# Shaping a nanobody against YoeB

A tryptophan on a β-strand is the landmark of this site on the bacterial putative mRNA interferase YoeB. Beside it, helices offer a nanobody a mix of hydrophobic and charged side chains.

The target sequence is: MNYTWEITNEAQLHFDFWSNSNNKSILRKIEKLVKEIDNSPRIGIGKPELLKRDLSGYWSRRINSEHRFVYHINDKDMIITIVSLRFHY

The starting nanobody is: QVQLVESGGGLVRTGGSLRLSCAASGSYVSIFEAKWYRQAPGLQREWIATINFNGRTEYASSVEGRFTGSRENEETVYLYLNNLEPEDTAVYYCEVKLFYSSPSYWGQGTQVTVSS

All structures and changes in binding here come from computation, not experiment. Numbering runs sequentially along each chain and follows no antibody scheme. Each variant is compared with the parent sequence, meaning the best design so far.

## The CDR2 and CDR3 loops

What does Phe53→Leu + Phe99→Tyr + Ser101→Arg do to the nanobody? It is predicted to weaken binding. In the parent, Phe53 of CDR2 rests against target Trp5, Val34, Lys35 and Asp38, while Phe99 of CDR3 meets target Glu31 and Val34. The variant cannot be placed reliably, and no single mutation can be blamed.

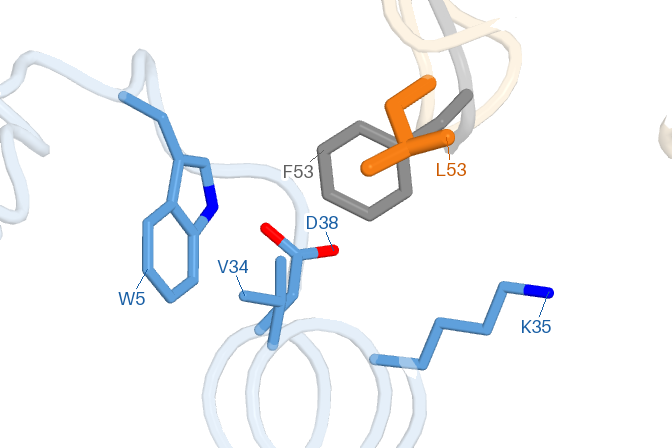
Phe53→Leu is overlaid on the parent's pose, with the old side chain gray, the new one orange, and target Trp5, Val34, Lys35 and Asp38 blue. These views use one predicted model apiece and draw its polar contacts as dashes; some don't hold up in repeat predictions, and the text doesn't count them.

How does Phe53→Asp fare? It is predicted to destabilize the complex. Its binding geometry is uncertain, but a carboxylate probably covers target Trp5 and Val34 poorly and may repel Asp38.

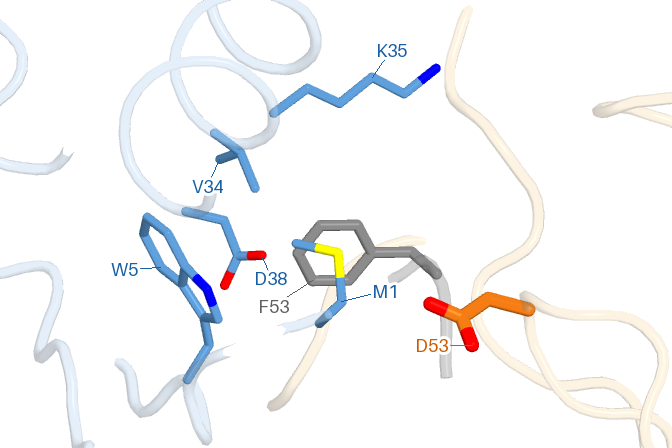
Phe53→Asp is shown with target Met1, Trp5, Val34, Lys35 and Asp38.

What about Ser101→Arg alone? This CDR3 mutation is predicted to be deleterious. The serine only grazes target Gln12 and Asp16, and the arginine has no dependable placement, so the contacts leave the result unexplained.

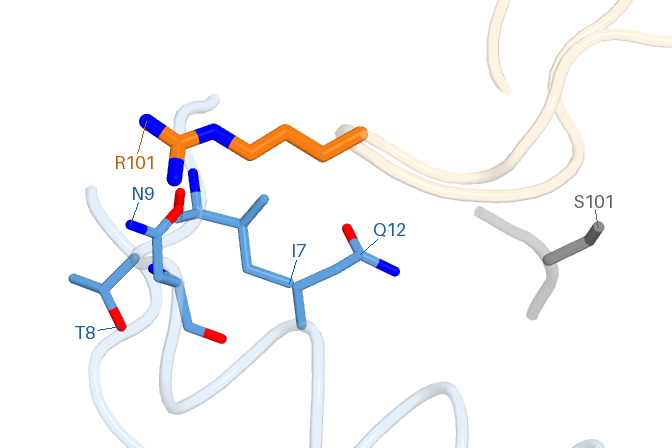
Ser101→Arg is overlaid on the parent's pose near target Ile7, Thr8, Asn9 and Gln12.

What follows from Phe99→Leu + Tyr100→Arg + Ser102→Ala? Binding is predicted to weaken. In the parent, Tyr100 lies against target Phe15 and Leu27, and Ser102 hydrogen-bonds to target Asp16. Stripping two rings and a hydroxyl from CDR3 could cost both packing and polar contact, though no trustworthy structure emerges.

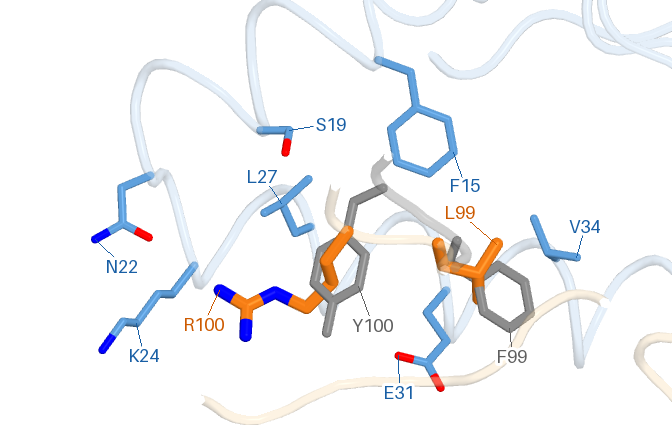
Tyr100→Arg and Phe99→Leu are overlaid on the parent's pose near target Phe15, Leu27, Glu31 and Val34.

And Tyr28→Arg + Phe53→Leu + Ser101→Thr? The combination is predicted to destabilize the complex, so the starting design remains the parent sequence. Tyr28 of CDR1 leans on the target's Arg28, where a second arginine might be repelled. That is only a guess, since the variant's position is unresolved.

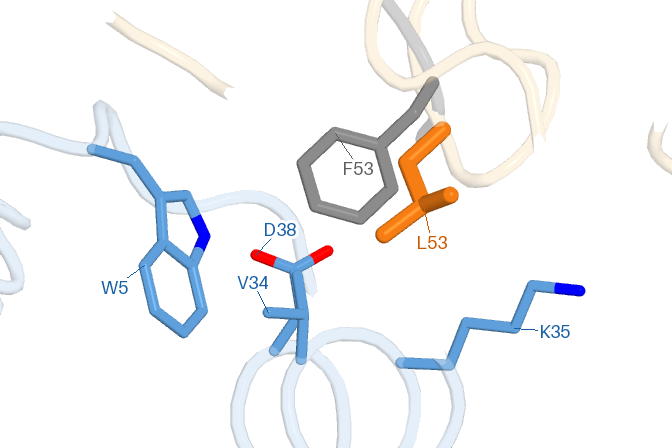
Phe53→Leu appears with target Trp5, Val34, Lys35 and Asp38.

What comes of Phe53→Leu + Glu58→Lys + Tyr100→Phe? It is predicted to strengthen binding greatly and becomes the parent sequence. Where Tyr100 meets target Phe15 and Leu27, Phe100 sits in a hydrophobic pocket of target Ile7, Phe15, Ile30, Val34 and Ile82. Its backbone hydrogen bond moves from target Ser19 to Gln12.

In CDR2, Leu53 keeps target Val34, Lys35 and Asp38 but loses Trp5, while Lys58 merely brushes target Asn2. The binder's Asn54 gains hydrogen bonds to target Asn39 and the Lys35 backbone. This variant alone cannot divide the credit among its mutations.

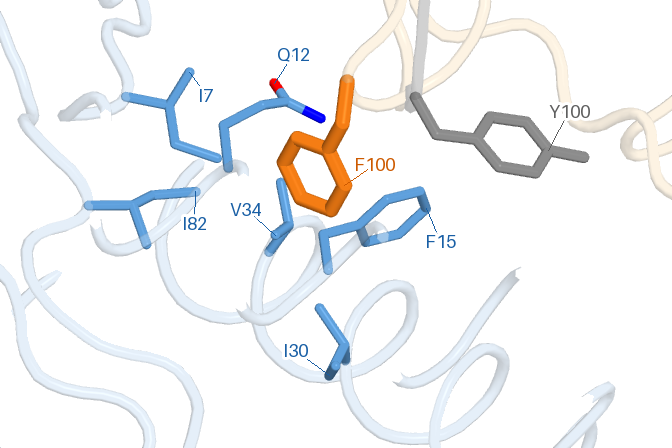
Tyr100→Phe, with the old binder overlaid on the new pose, is shown among target Ile7, Gln12, Phe15, Ile30, Val34 and Ile82.

What happens with the reversal Phe100→Tyr? It is predicted to be deleterious. The ring's close packing dwindles to glancing contact with target Ile7, Gln12 and Val34. Only a hydroxyl differs, which suggests that the pocket disfavors burying a polar group.

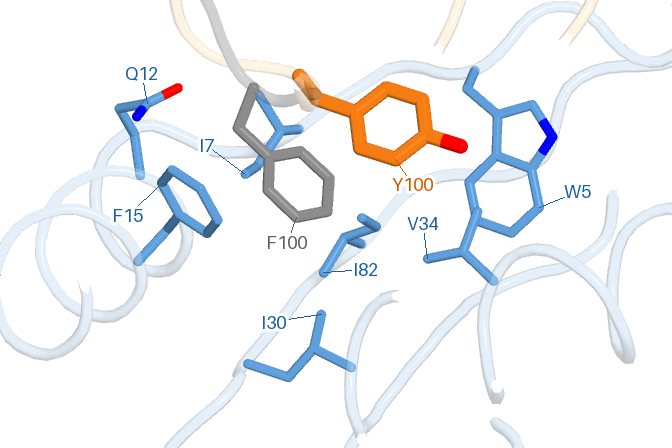
Phe100→Tyr is drawn with target Ile7, Gln12, Phe15, Ile30, Val34 and Ile82.

How does the neighboring Phe99→His compare? Weaker binding is predicted. Histidine lies against target Phe15 instead of Glu31 and Val34, and binder Tyr28 loses its hydrogen bond to Glu31. New hydrogen bonds to target Asp38 and Gln12 form elsewhere but apparently do not compensate.

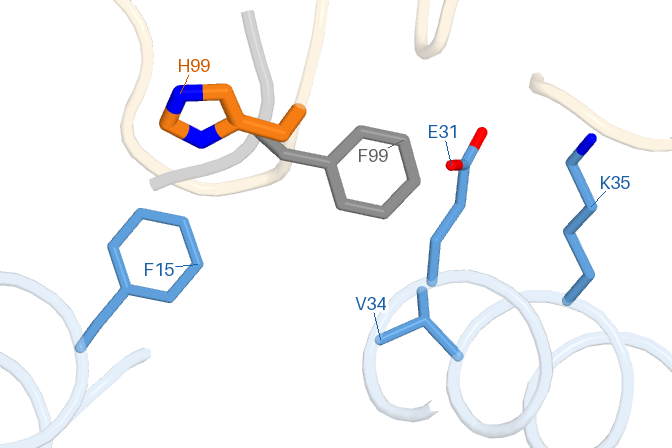
Phe99→His is shown with target Phe15, Glu31, Val34 and Lys35.

## Around the target's Glu31, Asp38 and N-terminus

What is the effect of Tyr28→Gly + Leu53→Arg + Phe100→Leu? It is predicted to destabilize the complex severely. The parent's Tyr28 covers target Leu27, Arg28 and Glu31, which glycine cannot do. Arginine would bring positive charge near target Lys35, and leucine would fill less of the pocket. Any of these could matter, as no reliable arrangement is found.

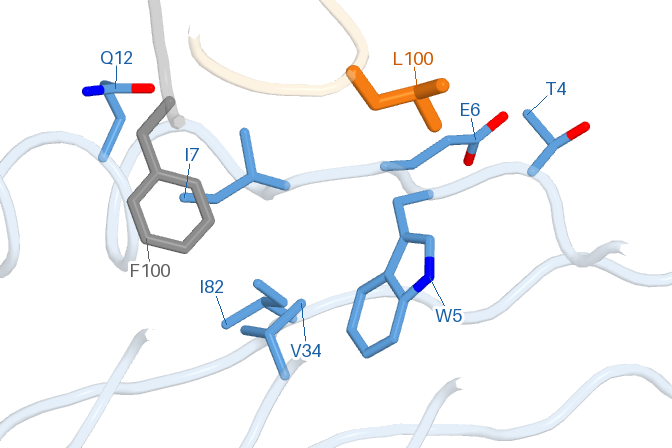
Phe100→Leu is overlaid on the parent's pose near target Trp5, Ile7, Gln12, Val34 and Ile82.

Where does Ser30→Thr + Phe32→Gln + Arg56→Thr lead? It is predicted to weaken binding sharply, and the nanobody shifts on the target. In CDR1, Thr30 loses serine's hydrogen bond to target Glu31, and Gln32 trades packing against target Trp5 for a hydrogen bond to its backbone. In CDR2, Thr56 gives up arginine's salt bridge to target Asp38 and hydrogen bond to Asn39, and scarcely reaches Asn2.

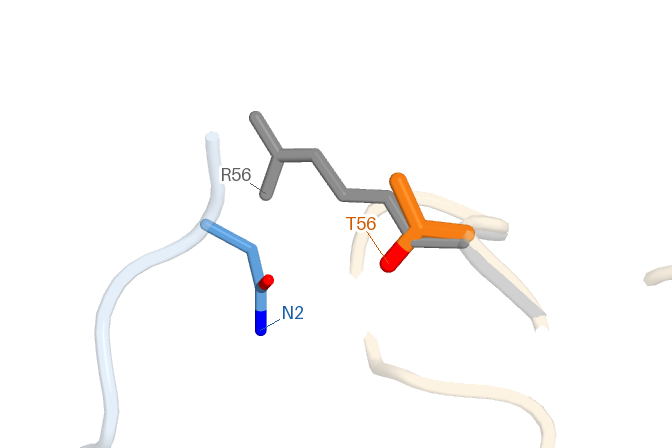
Arg56→Thr is shown near target Asn2, with the old binder overlaid on the new pose.

What does Asn52→Asp do in CDR2? It is predicted to stabilize the complex and is carried forward. Asparagine only skims target Asn2 and Asp38, whereas aspartate nestles against target Met1 and hydrogen-bonds to its backbone. Binder Phe32, Glu33 and Leu53 also close around Met1. These gains seem to outweigh the like charge of nearby target Asp38 and the loss of its hydrogen bond with binder Asn54.

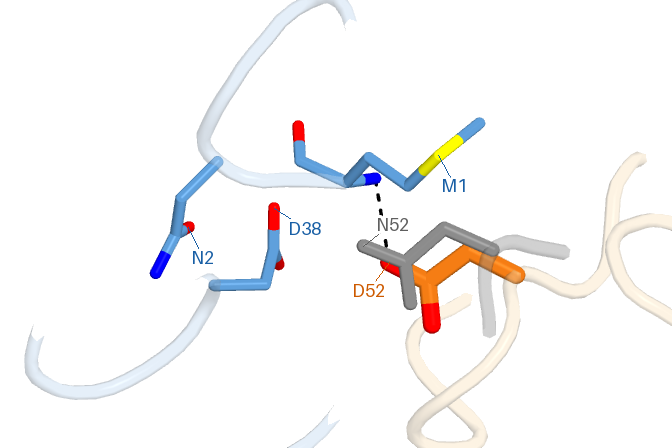
Asn52→Asp is drawn with target Met1, Asn2 and Asp38.

How does Arg56→Ile turn out? It is predicted to be strongly deleterious. Isoleucine makes no lasting contact, so the links to target Asp38 and Asn39 vanish, and some CDR1 packing goes too. Arginine's reach and positive charge probably anchor this side of the interface.

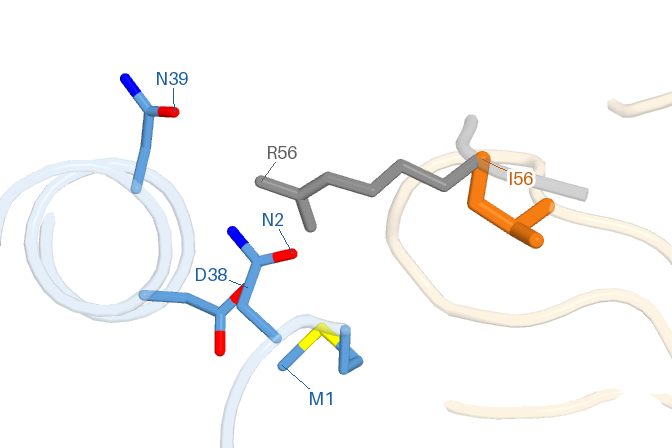
Arg56→Ile appears with target Met1, Asn2, Asp38 and Asn39.

## The target's Val34 and its surroundings

What about Phe99→Tyr by itself? It is predicted to be beneficial and joins the parent sequence. Tyrosine lies against target Glu31 and Val34 just as phenylalanine does. Elsewhere, binder Phe100 loses target Ile30, and framework Glu74 comes near the like charge of target Glu31, so the contacts do not account for the gain.

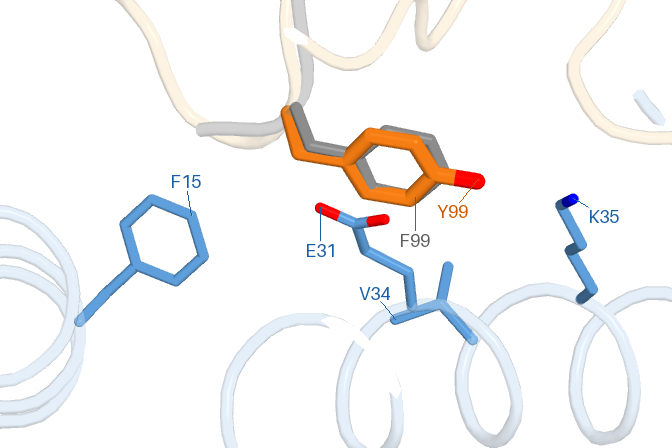
Phe99→Tyr is shown with target Phe15, Glu31, Val34 and Lys35.

What results from Asn54→Thr + Tyr99→Ser + Phe100→Tyr? Much weaker binding is predicted, with no well-defined complex. The mutations replace the asparagine that bonds to the target's Lys35 backbone, remove a ring from target Val34, and restore the hydroxyl already disfavored at binder position 100. Their shares cannot be separated.

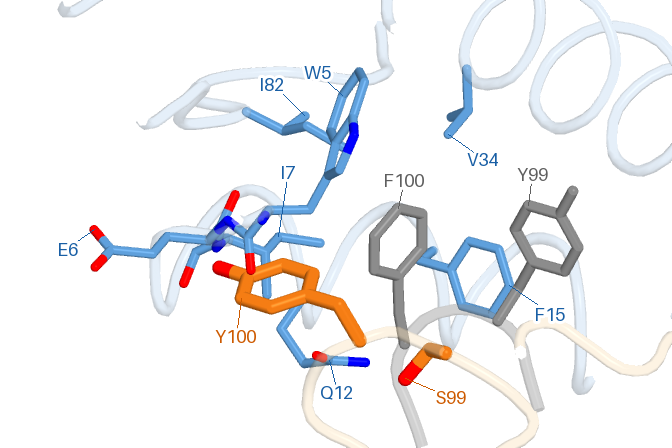
Phe100→Tyr and Tyr99→Ser are overlaid on the parent's pose near target Ile7, Phe15, Val34 and Ile82.

And Ser30→Gln + Arg56→Thr + Phe100→Tyr? This set is predicted to destabilize the complex greatly. Its structure is uncertain, but it plausibly disturbs the hydrogen bond to target Glu31, the salt bridge to Asp38 and the pocket all at once.

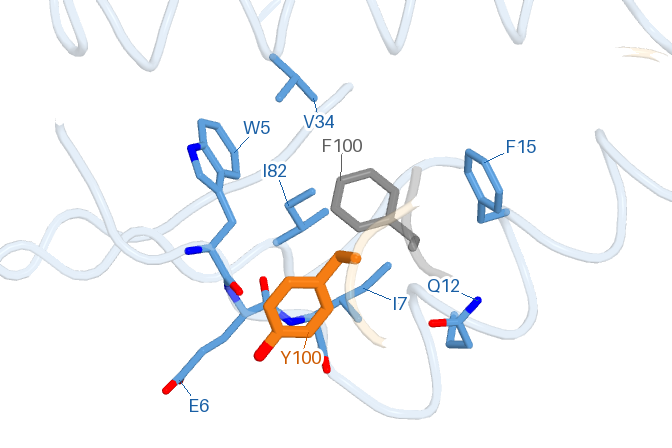
Phe100→Tyr is overlaid on the parent's pose beside target Trp5, Ile7, Gln12, Phe15, Val34 and Ile82.

What does the reversal Leu53→Phe bring? It is predicted to weaken binding. The ring keeps leucine's partners and adds target Trp5, but binder Glu33 loses touch with target Met1. The larger side chain may disturb the fit around Met1, so an extra contact need not be a gain.

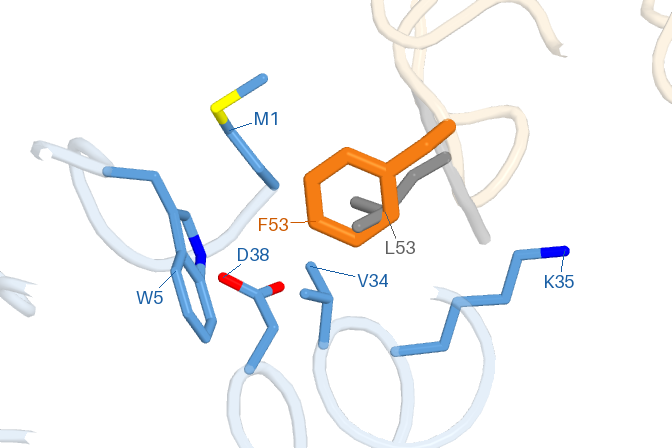
Leu53→Phe is drawn with target Met1, Trp5, Val34, Lys35 and Asp38.

How does Ser30→Asn + Glu33→Met + Tyr99→His fare? It is predicted to be highly deleterious. In the parent, Ser30 bonds to target Glu31, Glu33 touches target Met1, and Tyr99 covers target Glu31 and Val34. Histidine at 99 is a suspect from its earlier showing, but without a credible structure the cause stays open.

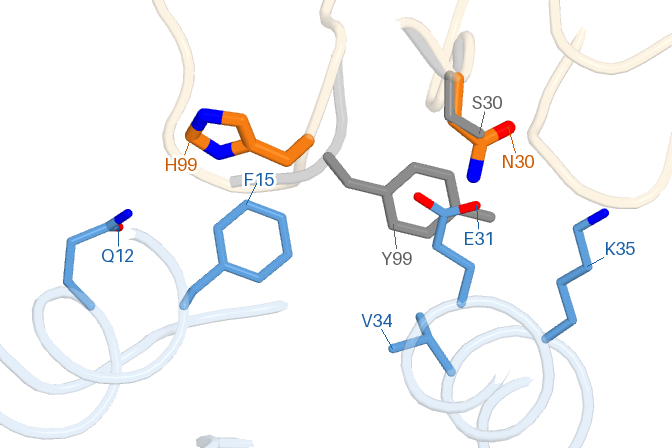
Tyr99→His and Ser30→Asn are overlaid on the parent's pose near target Gln12, Phe15, Glu31, Val34 and Lys35.

## The whole interface

The best design carries Asn52→Asp + Phe53→Leu + Glu58→Lys + Phe99→Tyr + Tyr100→Phe. It is predicted to bind far more strongly than the start, through a confidently modelled interface.

Its sequence is: QVQLVESGGGLVRTGGSLRLSCAASGSYVSIFEAKWYRQAPGLQREWIATIDLNGRTKYASSVEGRFTGSRENEETVYLYLNNLEPEDTAVYYCEVKLYFSSPSYWGQGTQVTVSS

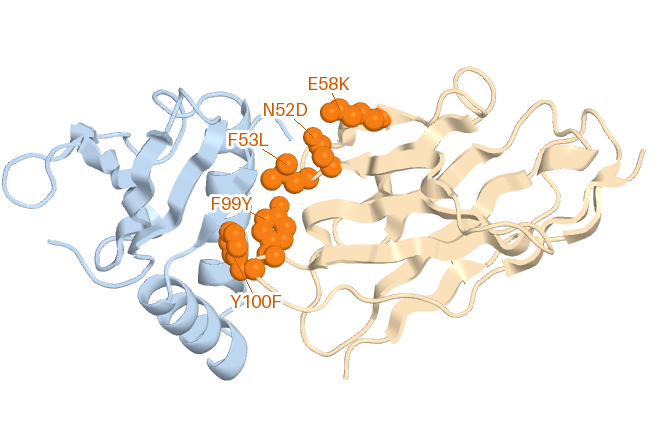
The whole complex shows the target in pale blue and the nanobody in pale orange, with side chains that differ from the start as orange spheres.

What does this target want from a binder? The predictions favor a hydrophobic center on the nanobody: Phe100 in the target's pocket, with Leu53 and Tyr99 against target Val34. Around it they favor Asp52 at target Met1 and the long, positive Arg56 at target Asp38 and Asn39. Single mutations support each of these choices.

Binder Tyr28 and Ser30 hydrogen-bond to target Glu31, Phe32 covers target Trp5, and Asn54 holds the target's Lys35 backbone. These look worth keeping, although they are only ever mutated in combination, and the binder's Lys58 has no demonstrated role.

On the nanobody, the predictions argue against tyrosine at 100, histidine at 99, aspartate or the bulkier phenylalanine at 53, arginine at 101, and especially trading Arg56 for an uncharged side chain such as isoleucine.